Side-chain preferences of a minibinder for a NADAR domain-containing protein

The target is a NADAR domain-containing protein from the fungal order Pleosporales, possibly one domain of a longer chain. Its site spans a helical surface and neighbouring loops, where hydrophobic side chains lie among charged ones. The binder is a helical protein of 66 residues. All structures here are modelled, and every effect on binding is a prediction drawn from them, not a measurement.

Target sequence: MPKAKSKGKRLVTRAARLNARSEAGNRGRQQRSIANRSTAQEPTEDGNRPVLFWKETERDVGFLSPWYMCVFKESGVRYTSVGHFILAEKARLFGDKDTLQKILVADTAEEQKLWAGNIKGIIVKTWEEHALDIATRANIAKFFVSAPLKGRLESFGTREFVLASPHDRLFGIGFNATEAIRVGKEQWGQNLFGQALHATRRHLDYTLRSATARQYDEMGVR

Starting binder: MKFKNLSEEDVKILLKLYKKLKEESKKNPEEVKDVSEDFEYFLERLSFSNDPPPEEEFESFIKFLK

Structure prediction before any mutation:
Amino acid sequence: MPKAKSKGKRLVTRAARLNARSEAGNRGRQQRSIANRSTAQEPTEDGNRPVLFWKETERDVGFLSPWYMCVFKESGVRYTSVGHFILAEKARLFGDKDTLQKILVADTAEEQKLWAGNIKGIIVKTWEEHALDIATRANIAKFFVSAPLKGRLESFGTREFVLASPHDRLFGIGFNATEAIRVGKEQWGQNLFGQALHATRRHLDYTLRSATARQYDEMGVR
Amino acid sequence: MKFKNLSEEDVKILLKLYKKLKEESKKNPEEVKDVSEDFEYFLERLSFSNDPPPEEEFESFIKFLK
């Protein structure tokens, strides 16, 4: 006899999942650097559109997700993803050593997230003040160890990175990709993870240029 | 604003339920889709962000999962 389908009524309120939509219709913000398309309906095109990402399983952008599996070490500690690092740093920030160990040994993202829910002593303002730095350090470590991933990151040029998570307005924008386009940027959450990716892209480019310049100086000096 | 956290007992219960949900999703993914999405919603709000859902919604979700 076939079992009934899931009894999981959505007990989470629909209001908590519905994101605010723009009621002002703020559509005036456009790039004016392309004056030849002065009709303001300039197809500013895919080349300048935000890079919207969320789940690690997305074909072209999933590698940007905090939950994309990538092993790296930082200060001798092994992490399996940027998200793993971020949650470990959250536990460290608030001095919860027991929960930190649970997070570090957990093998799946879900187990890591569950133990992060147990972190004691959280002060919201303190977390928000450190979140960008923590996410930036995580991404630098991730992209530093993998030339293929670094090349993929750089292939987006200067396009804005946007974590289109409907569940997170701190690291993400609180909207999925479809809704993010419709509601407009003035409705978006803080997108600190996208900012961390931007800072990472800038940092790795600067580091490469500095190493190259130093190498030339050493070869030229005798 | 204070962040409400899971008790250690809640984490252990949820770990068991997560494993059961994962096994069921291999057999009947559509039958557990809504529950899986609600679980992801709670995990994201309890882990990264400091915007936990109302406690009664979380408790109702736990009761439903048993």
């Amino acid at each position: 006899m076939p079992k009934a389908k899931s009894k999981g009524k959505r007990l989470v309120t629909r209001a908590a999942r519905l994101n605010a939509r723009s009621e002002a219709g703020n559509r005036g913000r456009q790039q004016r650097s392309i004056a030849n398309r002065s009709t303001a309906q300039e197809p500013t095109e895919d080349g300048n559109r935000p890079v919207l990402f969320w789940k690690e399983t997305e074909r072209d952008v999933g590698f940007l997700s905090p939950w994309y599996m990538c092993v790296f070490k930082e200060s001798g500690v092994r992490y399996t993803s940027v998200g793993h690092f971020i949650l470990a740093e959250k536990a460290r920030l608030f001095g919860d050593k027991d929960t930190l160990q649970k997070i570090l040994v957990a093998d799946t993202a879900e187990e890591q997230k569950l133990w992060a829910g147990n972190i004691k002593g959280i002060i919201v303002k303190t977390w928000e003040e450190h979140a960008l730095d923590i996410a930036t350090r995580a991404n630098i470590a991730k992209f530093f160890v993998s030339a293929p991933l670094k090349g993929r990151l750089e292939s987006f040029g200067t396009r804005e990175f946007v974590l289109a998570s409907p569940h997170d307005r701190l690291f993400g924008i609180g909207f999925n990709a479809t809704e993010a386009i419709r509601v407009g940027k003035e409705q978006w959450g803080q997108n600190l993870f996208g900012q961390a990716l931007h800072a990472t892209r800038r940092h790795l480019d600067y580091t490469l240029r500095s190493a190259t310049a130093r190498q030339y100086d050493e070869m030229g000096v005798r | 604003m204070k962040f409400k956290n899971l008790s250690e007992e809640d984490v252990k219960i949820l770990l068991k339920l997560y494993k059961k949900l994962k096994e069921e999703s291999k057999k009947n993914p559509e039958e557990v889709k809504d529950v899986s999405e609600d679980f992801e919603y709670f995990l994201e709000r309890l882990s990264f962000s400091n915007d936990p859902p109302p406690e009664e919604e979380f408790e109702s979700f736990i009761k439903f999962l048993k």

Initially, the binder's first two helices gather around target Leu114, while binder Phe48 occupies a hydrophobic pocket that includes target Trp67, Ile86 and Phe171. Each variant is made from the running best, at first the starting binder.

1. For L14I with N50G, predicted binding deteriorates relative to the running best. In the first helix, Ile14 meets target Leu114 as leucine did. Glycine at loop position 50, having no side chain, gives up asparagine's packing against target Trp127, and binder Glu44 loses its salt bridge to target Lys113. Either loss may contribute, and the starting binder is retained.

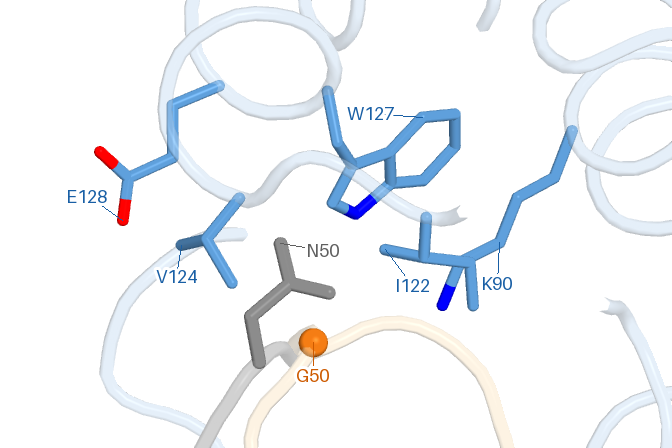
N50G near target Lys90 and Trp127, with the old side chain gray, the new one orange and target residues blue. Only one of the repeated predictions is pictured each time, with dashes for its possible hydrogen bonds; a bond that most other predictions lack is treated as absent in the text.

2. Together, L15I, Y18S, E31K and N50I boost predicted affinity. The binder shifts, and Ile50 leaves target Trp127 for Val124 and Glu128, plausibly a good setting for a hydrophobic side chain. Ile15 trades target Leu114 for Trp115 while keeping Glu111. Ser18 forfeits tyrosine's hydrogen bond to target Glu110, which now pairs with binder Lys22, and Lys31 makes no lasting contact. The credit cannot be divided, and all four substitutions enter the running best.

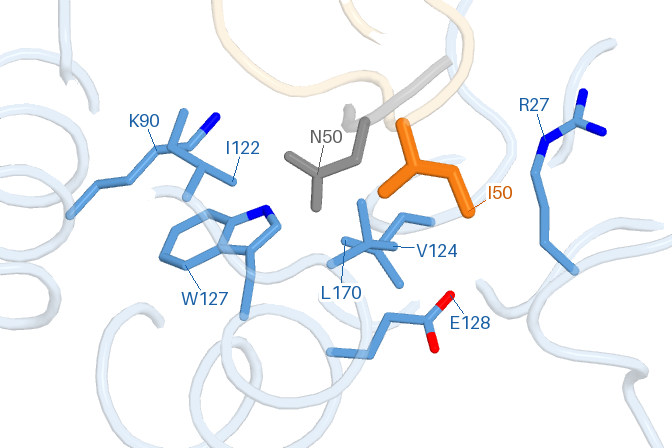
N50I among target Val124, Trp127 and Glu128.

3. With L14E, D38R, L43F and S49T, the binder is expected to bind far more loosely. No reliable pose emerges, so the new contacts are unknown. Leu14 and Leu43 both lay against target Leu114, and a charge at one or a bulky ring at the other may disrupt that cluster. The variant is discarded.

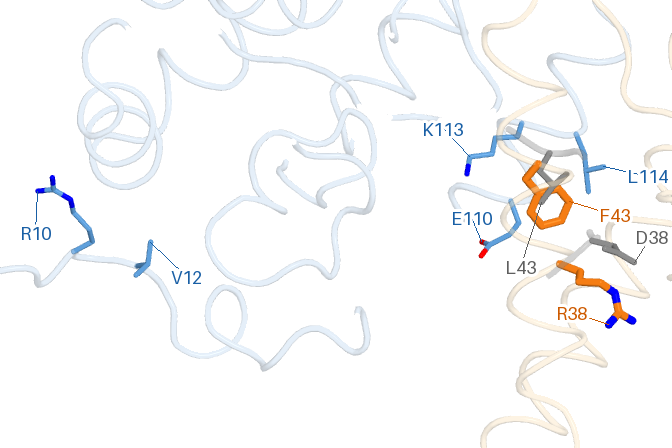
L43F and D38R with target Arg10, Glu110, Lys113 and Leu114.

4. The model suggests that S7H with L14I greatly hinders recognition of the target. Ile14 still reaches target Leu114, and His7 loses only a marginal contact with target Asn118. However, the binder moves, and its Asn5 and Leu6 lose hydrogen bonds to the backbone of target Ile119 and Gly117. Both variants containing Ile14 fare worse, though neither isolates it.

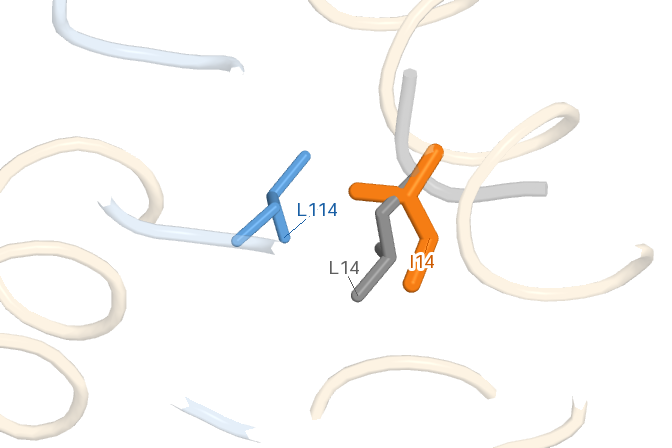
L14I beside target Leu114.

5. Once R45K and P54L are introduced, the predicted interaction strengthens. Lys45, in the second helix, gives up arginine's packing on target His167, and position 54 stays clear of the target. Binder Leu46 gains packing against target Lys113, but the backbone bonds to target Gly117 and Ile119 disappear. These contacts do not readily explain the gain. Both substitutions are carried forward.

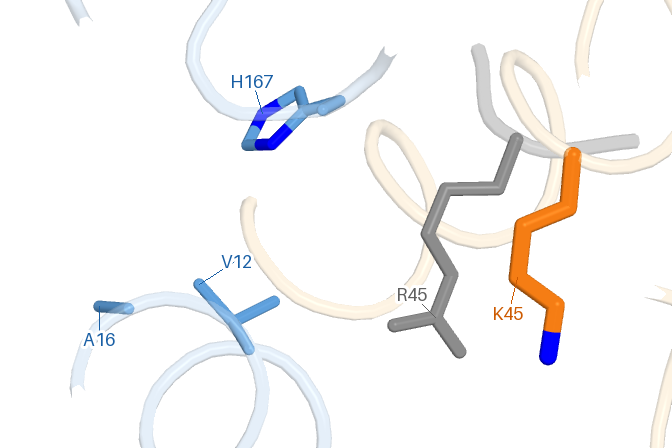
R45K near target Val12, Ala16 and His167.

6. Against the new running best, K45R with L46V weakens predicted binding. Arg45 finds no stable partner. Leu46 spanned target Lys113, Leu114 and Gly117, whereas the shorter valine keeps only Gly117, adding a backbone hydrogen bond to it. The shifted pose also brings binder Glu44 near the like-charged target Asp168. Reduced packing and repulsion are both plausible causes.

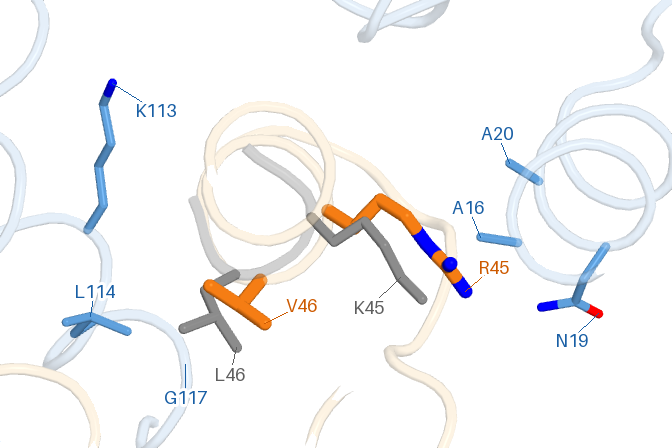
L46V and K45R with target Ala16, Lys113, Leu114 and Gly117.

7. The combination of L14M, L46A, S49A and E56M compromises predicted affinity. Met14 preserves the contact with target Leu114, Ala49 remains marginal, and Met56 is off the interface. Ala46 bonds to the backbone of target Gly117 but loses all of leucine's packing, and binder Phe39 leaves target Leu114. As with valine, a smaller residue at 46 seems to leave this surface underfilled.

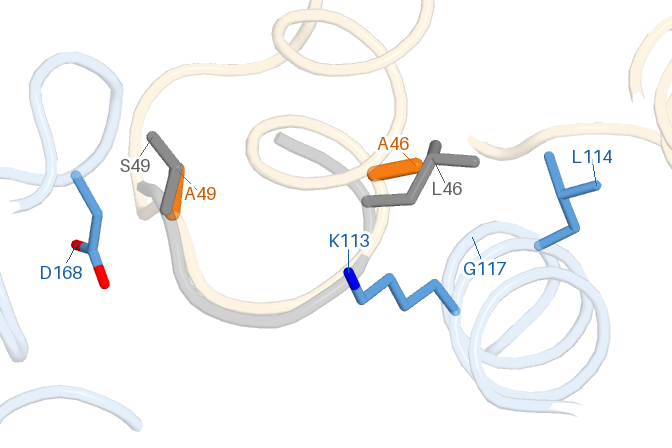
L46A and S49A with target Lys113, Leu114, Gly117 and Asp168.

8. Carrying K45R and F48N, the binder is predicted to hold the target more loosely. Arg45 only grazes target His167. Phe48, at the end of the second helix, packed against target Pro66, Trp67, Ile86, Leu87 and Phe171. Asparagine keeps the backbone bond to target Trp127 but turns to hydrogen bond with target Asp168, which probably cannot repay the lost hydrophobic burial.

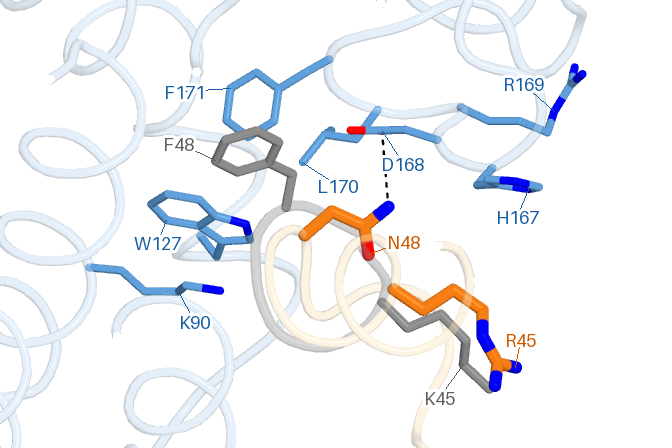
F48N and K45R with target Trp127, His167, Asp168 and Phe171.

9. In the model, V35T, L46V, F48Q and S49I severely hinder recognition. Gln48 abandons the pocket, making only a backbone bond to target Lys90, and Val46 scarcely reaches the target. Thr35, like the valine before it, has no partner. Ile49 gains packing on target Lys90 and Ile122, apparently too little to offset the weakening of two hydrophobic anchors.

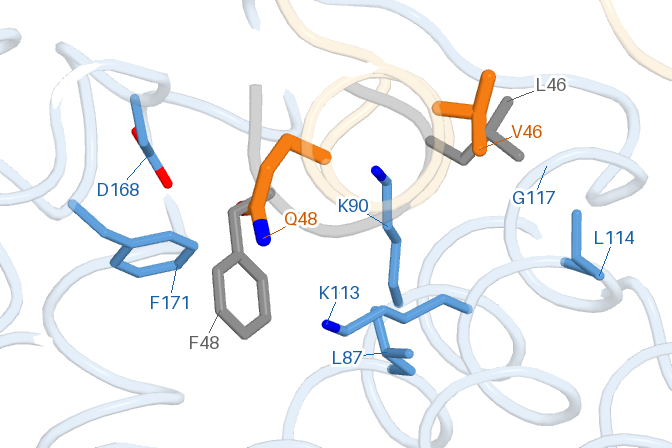
F48Q and L46V with target Leu87, Lys90, Leu114 and Phe171.

10. When L6F and F39Y are introduced, the computed interaction weakens. Phe6, in the N-terminal loop, adds packing on target Asn118 and moves its backbone bond from that residue to target Lys120. Tyr39 largely withdraws from target Leu114, perhaps because its hydroxyl suits the nonpolar cluster poorly. Binder Lys12 also leaves target Trp115.

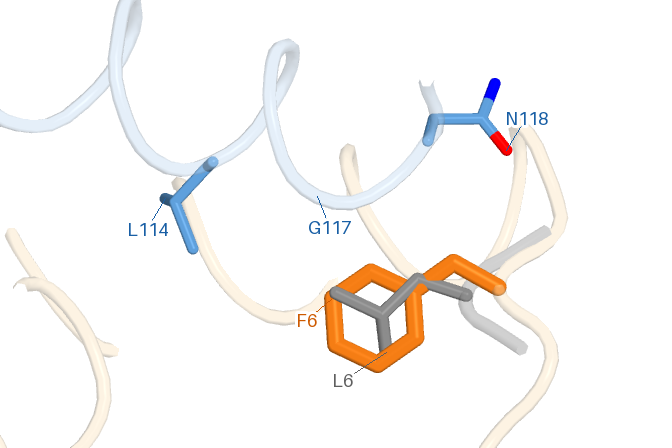
L6F beside target Leu114, Gly117 and Asn118.

11. For I15P, D38M, F48M and S60N, predicted binding deteriorates sharply. Met48 still meets target Trp67, Ile86 and Phe171 but loses Pro66, Leu87 and the backbone bond to Trp127. Pro15 exchanges target Glu111 and Trp115 for Glu110 and may distort the first helix, since proline lacks a backbone hydrogen-bond donor. Positions 38 and 60 remain without steady contacts.

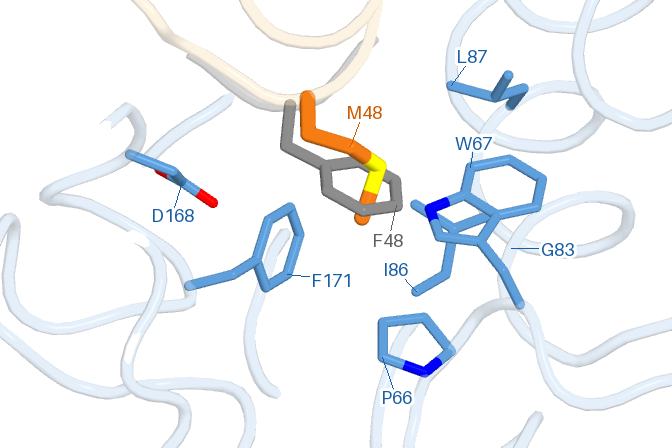
F48M among target Pro66, Trp67, Ile86, Leu87 and Phe171.

12. Pairing F48N with I50Y greatly reduces predicted affinity. Tyr50 keeps isoleucine's contacts with target Val124 and Glu128 and adds Leu170. Asn48 again bonds to target Asp168, retaining only Phe171 from the pocket, while binder Ser47 loses its backbone bond to target Lys90. Extra packing at 50 appears unable to replace the buried ring.

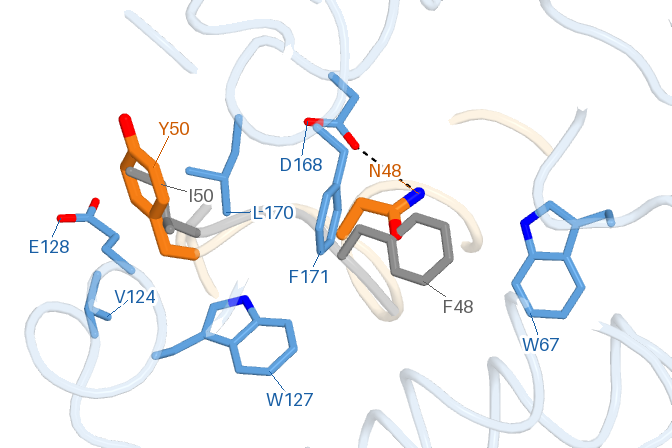
F48N and I50Y with target Trp67, Val124, Asp168 and Phe171.

13. With S7T and S49E, the binder is expected to bind more loosely. Thr7, like serine, only brushes target Asn118. Glu49 turns a marginal loop position into hydrogen bonds with the backbone of target Arg169 and Leu170, but sets its charge beside target Asp168. Repulsion may outweigh these bonds, and binder Leu46 and Ile50 also lose some packing.

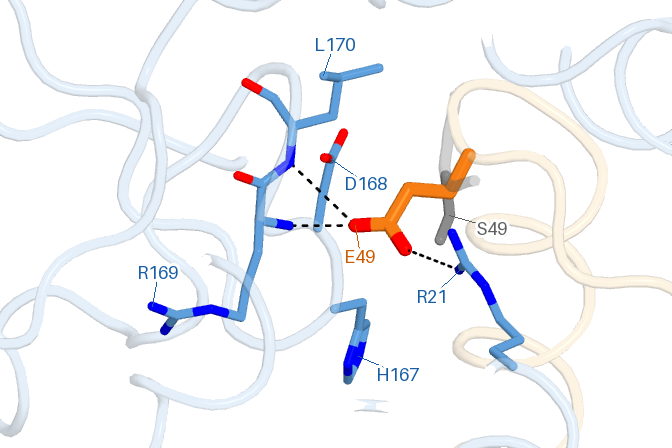
S49E near target Asp168, Arg169 and Leu170.

14. The model indicates that F48N with S49E strongly hinders recognition. In the shifted pose, neither residue makes more than glancing contact, and the pocket is vacated. Glu49 now lies away from target Asp168, so the earlier repulsion cannot be the explanation. The drop exceeds that of the previous variant, consistent with a cost for removing Phe48.

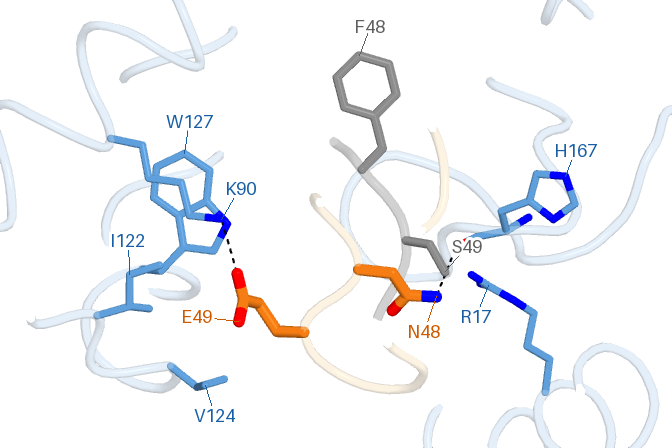
F48N and S49E with target Lys90, Trp127 and His167, the old binder laid onto the new pose.

15. Once K12W, S49F, E56W and E57L are introduced, the predicted interaction weakens greatly. None of the new side chains holds a steady contact, and Lys12's packing on target Trp115 is gone. The binder shifts, with Leu46, Ser47 and Ile50 losing contacts to target Lys113, Lys90 and Val124, respectively. Why it moves is unclear from the contacts.

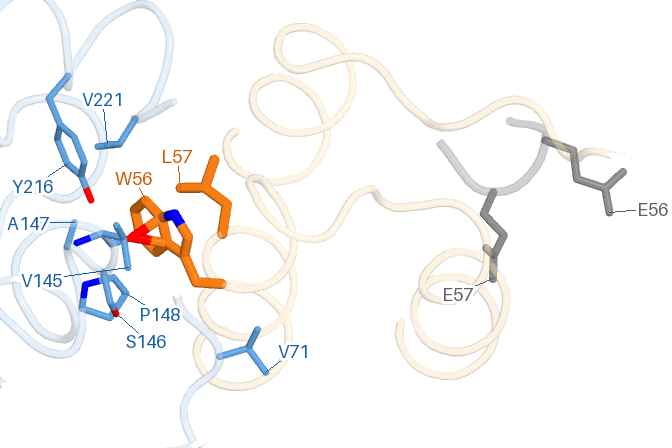
E56W and E57L with target Val145, Pro148 and Tyr216, the old binder laid onto the new pose.

The best design overall is variant 5, carrying L15I, Y18S, E31K, R45K, N50I and P54L. Its interface is modelled with confidence, and it is predicted to bind far better than the starting binder.

Final binder: MKFKNLSEEDVKILIKLSKKLKEESKKNPEKVKDVSEDFEYFLEKLSFSIDPPLEEEFESFIKFLK

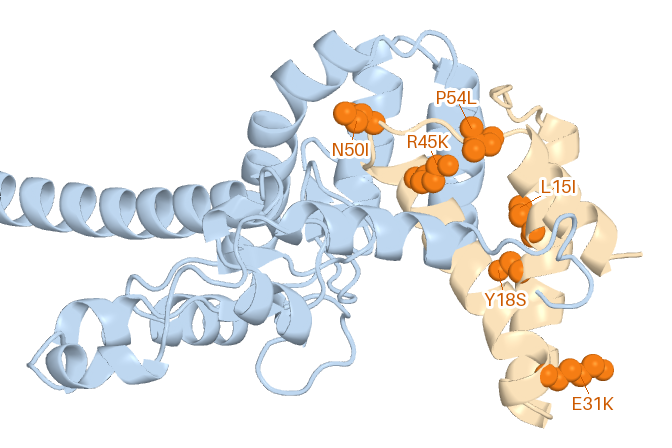
The final complex, with the target pale blue, the binder pale orange and side chains that differ from the start as orange spheres.

The predictions favor a binder that covers two hydrophobic areas, although no substitution was tested alone. The pocket around target Trp67, Ile86 and Phe171 appears to want phenylalanine at binder position 48, with isoleucine at 50 resting on nearby target Val124. The surface around target Leu114 and Trp115 is best served by binder Val11, Leu14, Ile15, Phe39, Leu43 and Leu46. At the edges, binder Glu8, Lys22 and Glu40 complement target Lys102, Glu110 and Lys55, respectively.

The predictions disfavor polar residues or methionine at 48, smaller side chains at 46, proline in the first helix and acidic groups near target Asp168. Additional hydrogen bonds, including those to the backbone of target Gly117, do not appear to compensate for lost hydrophobic packing.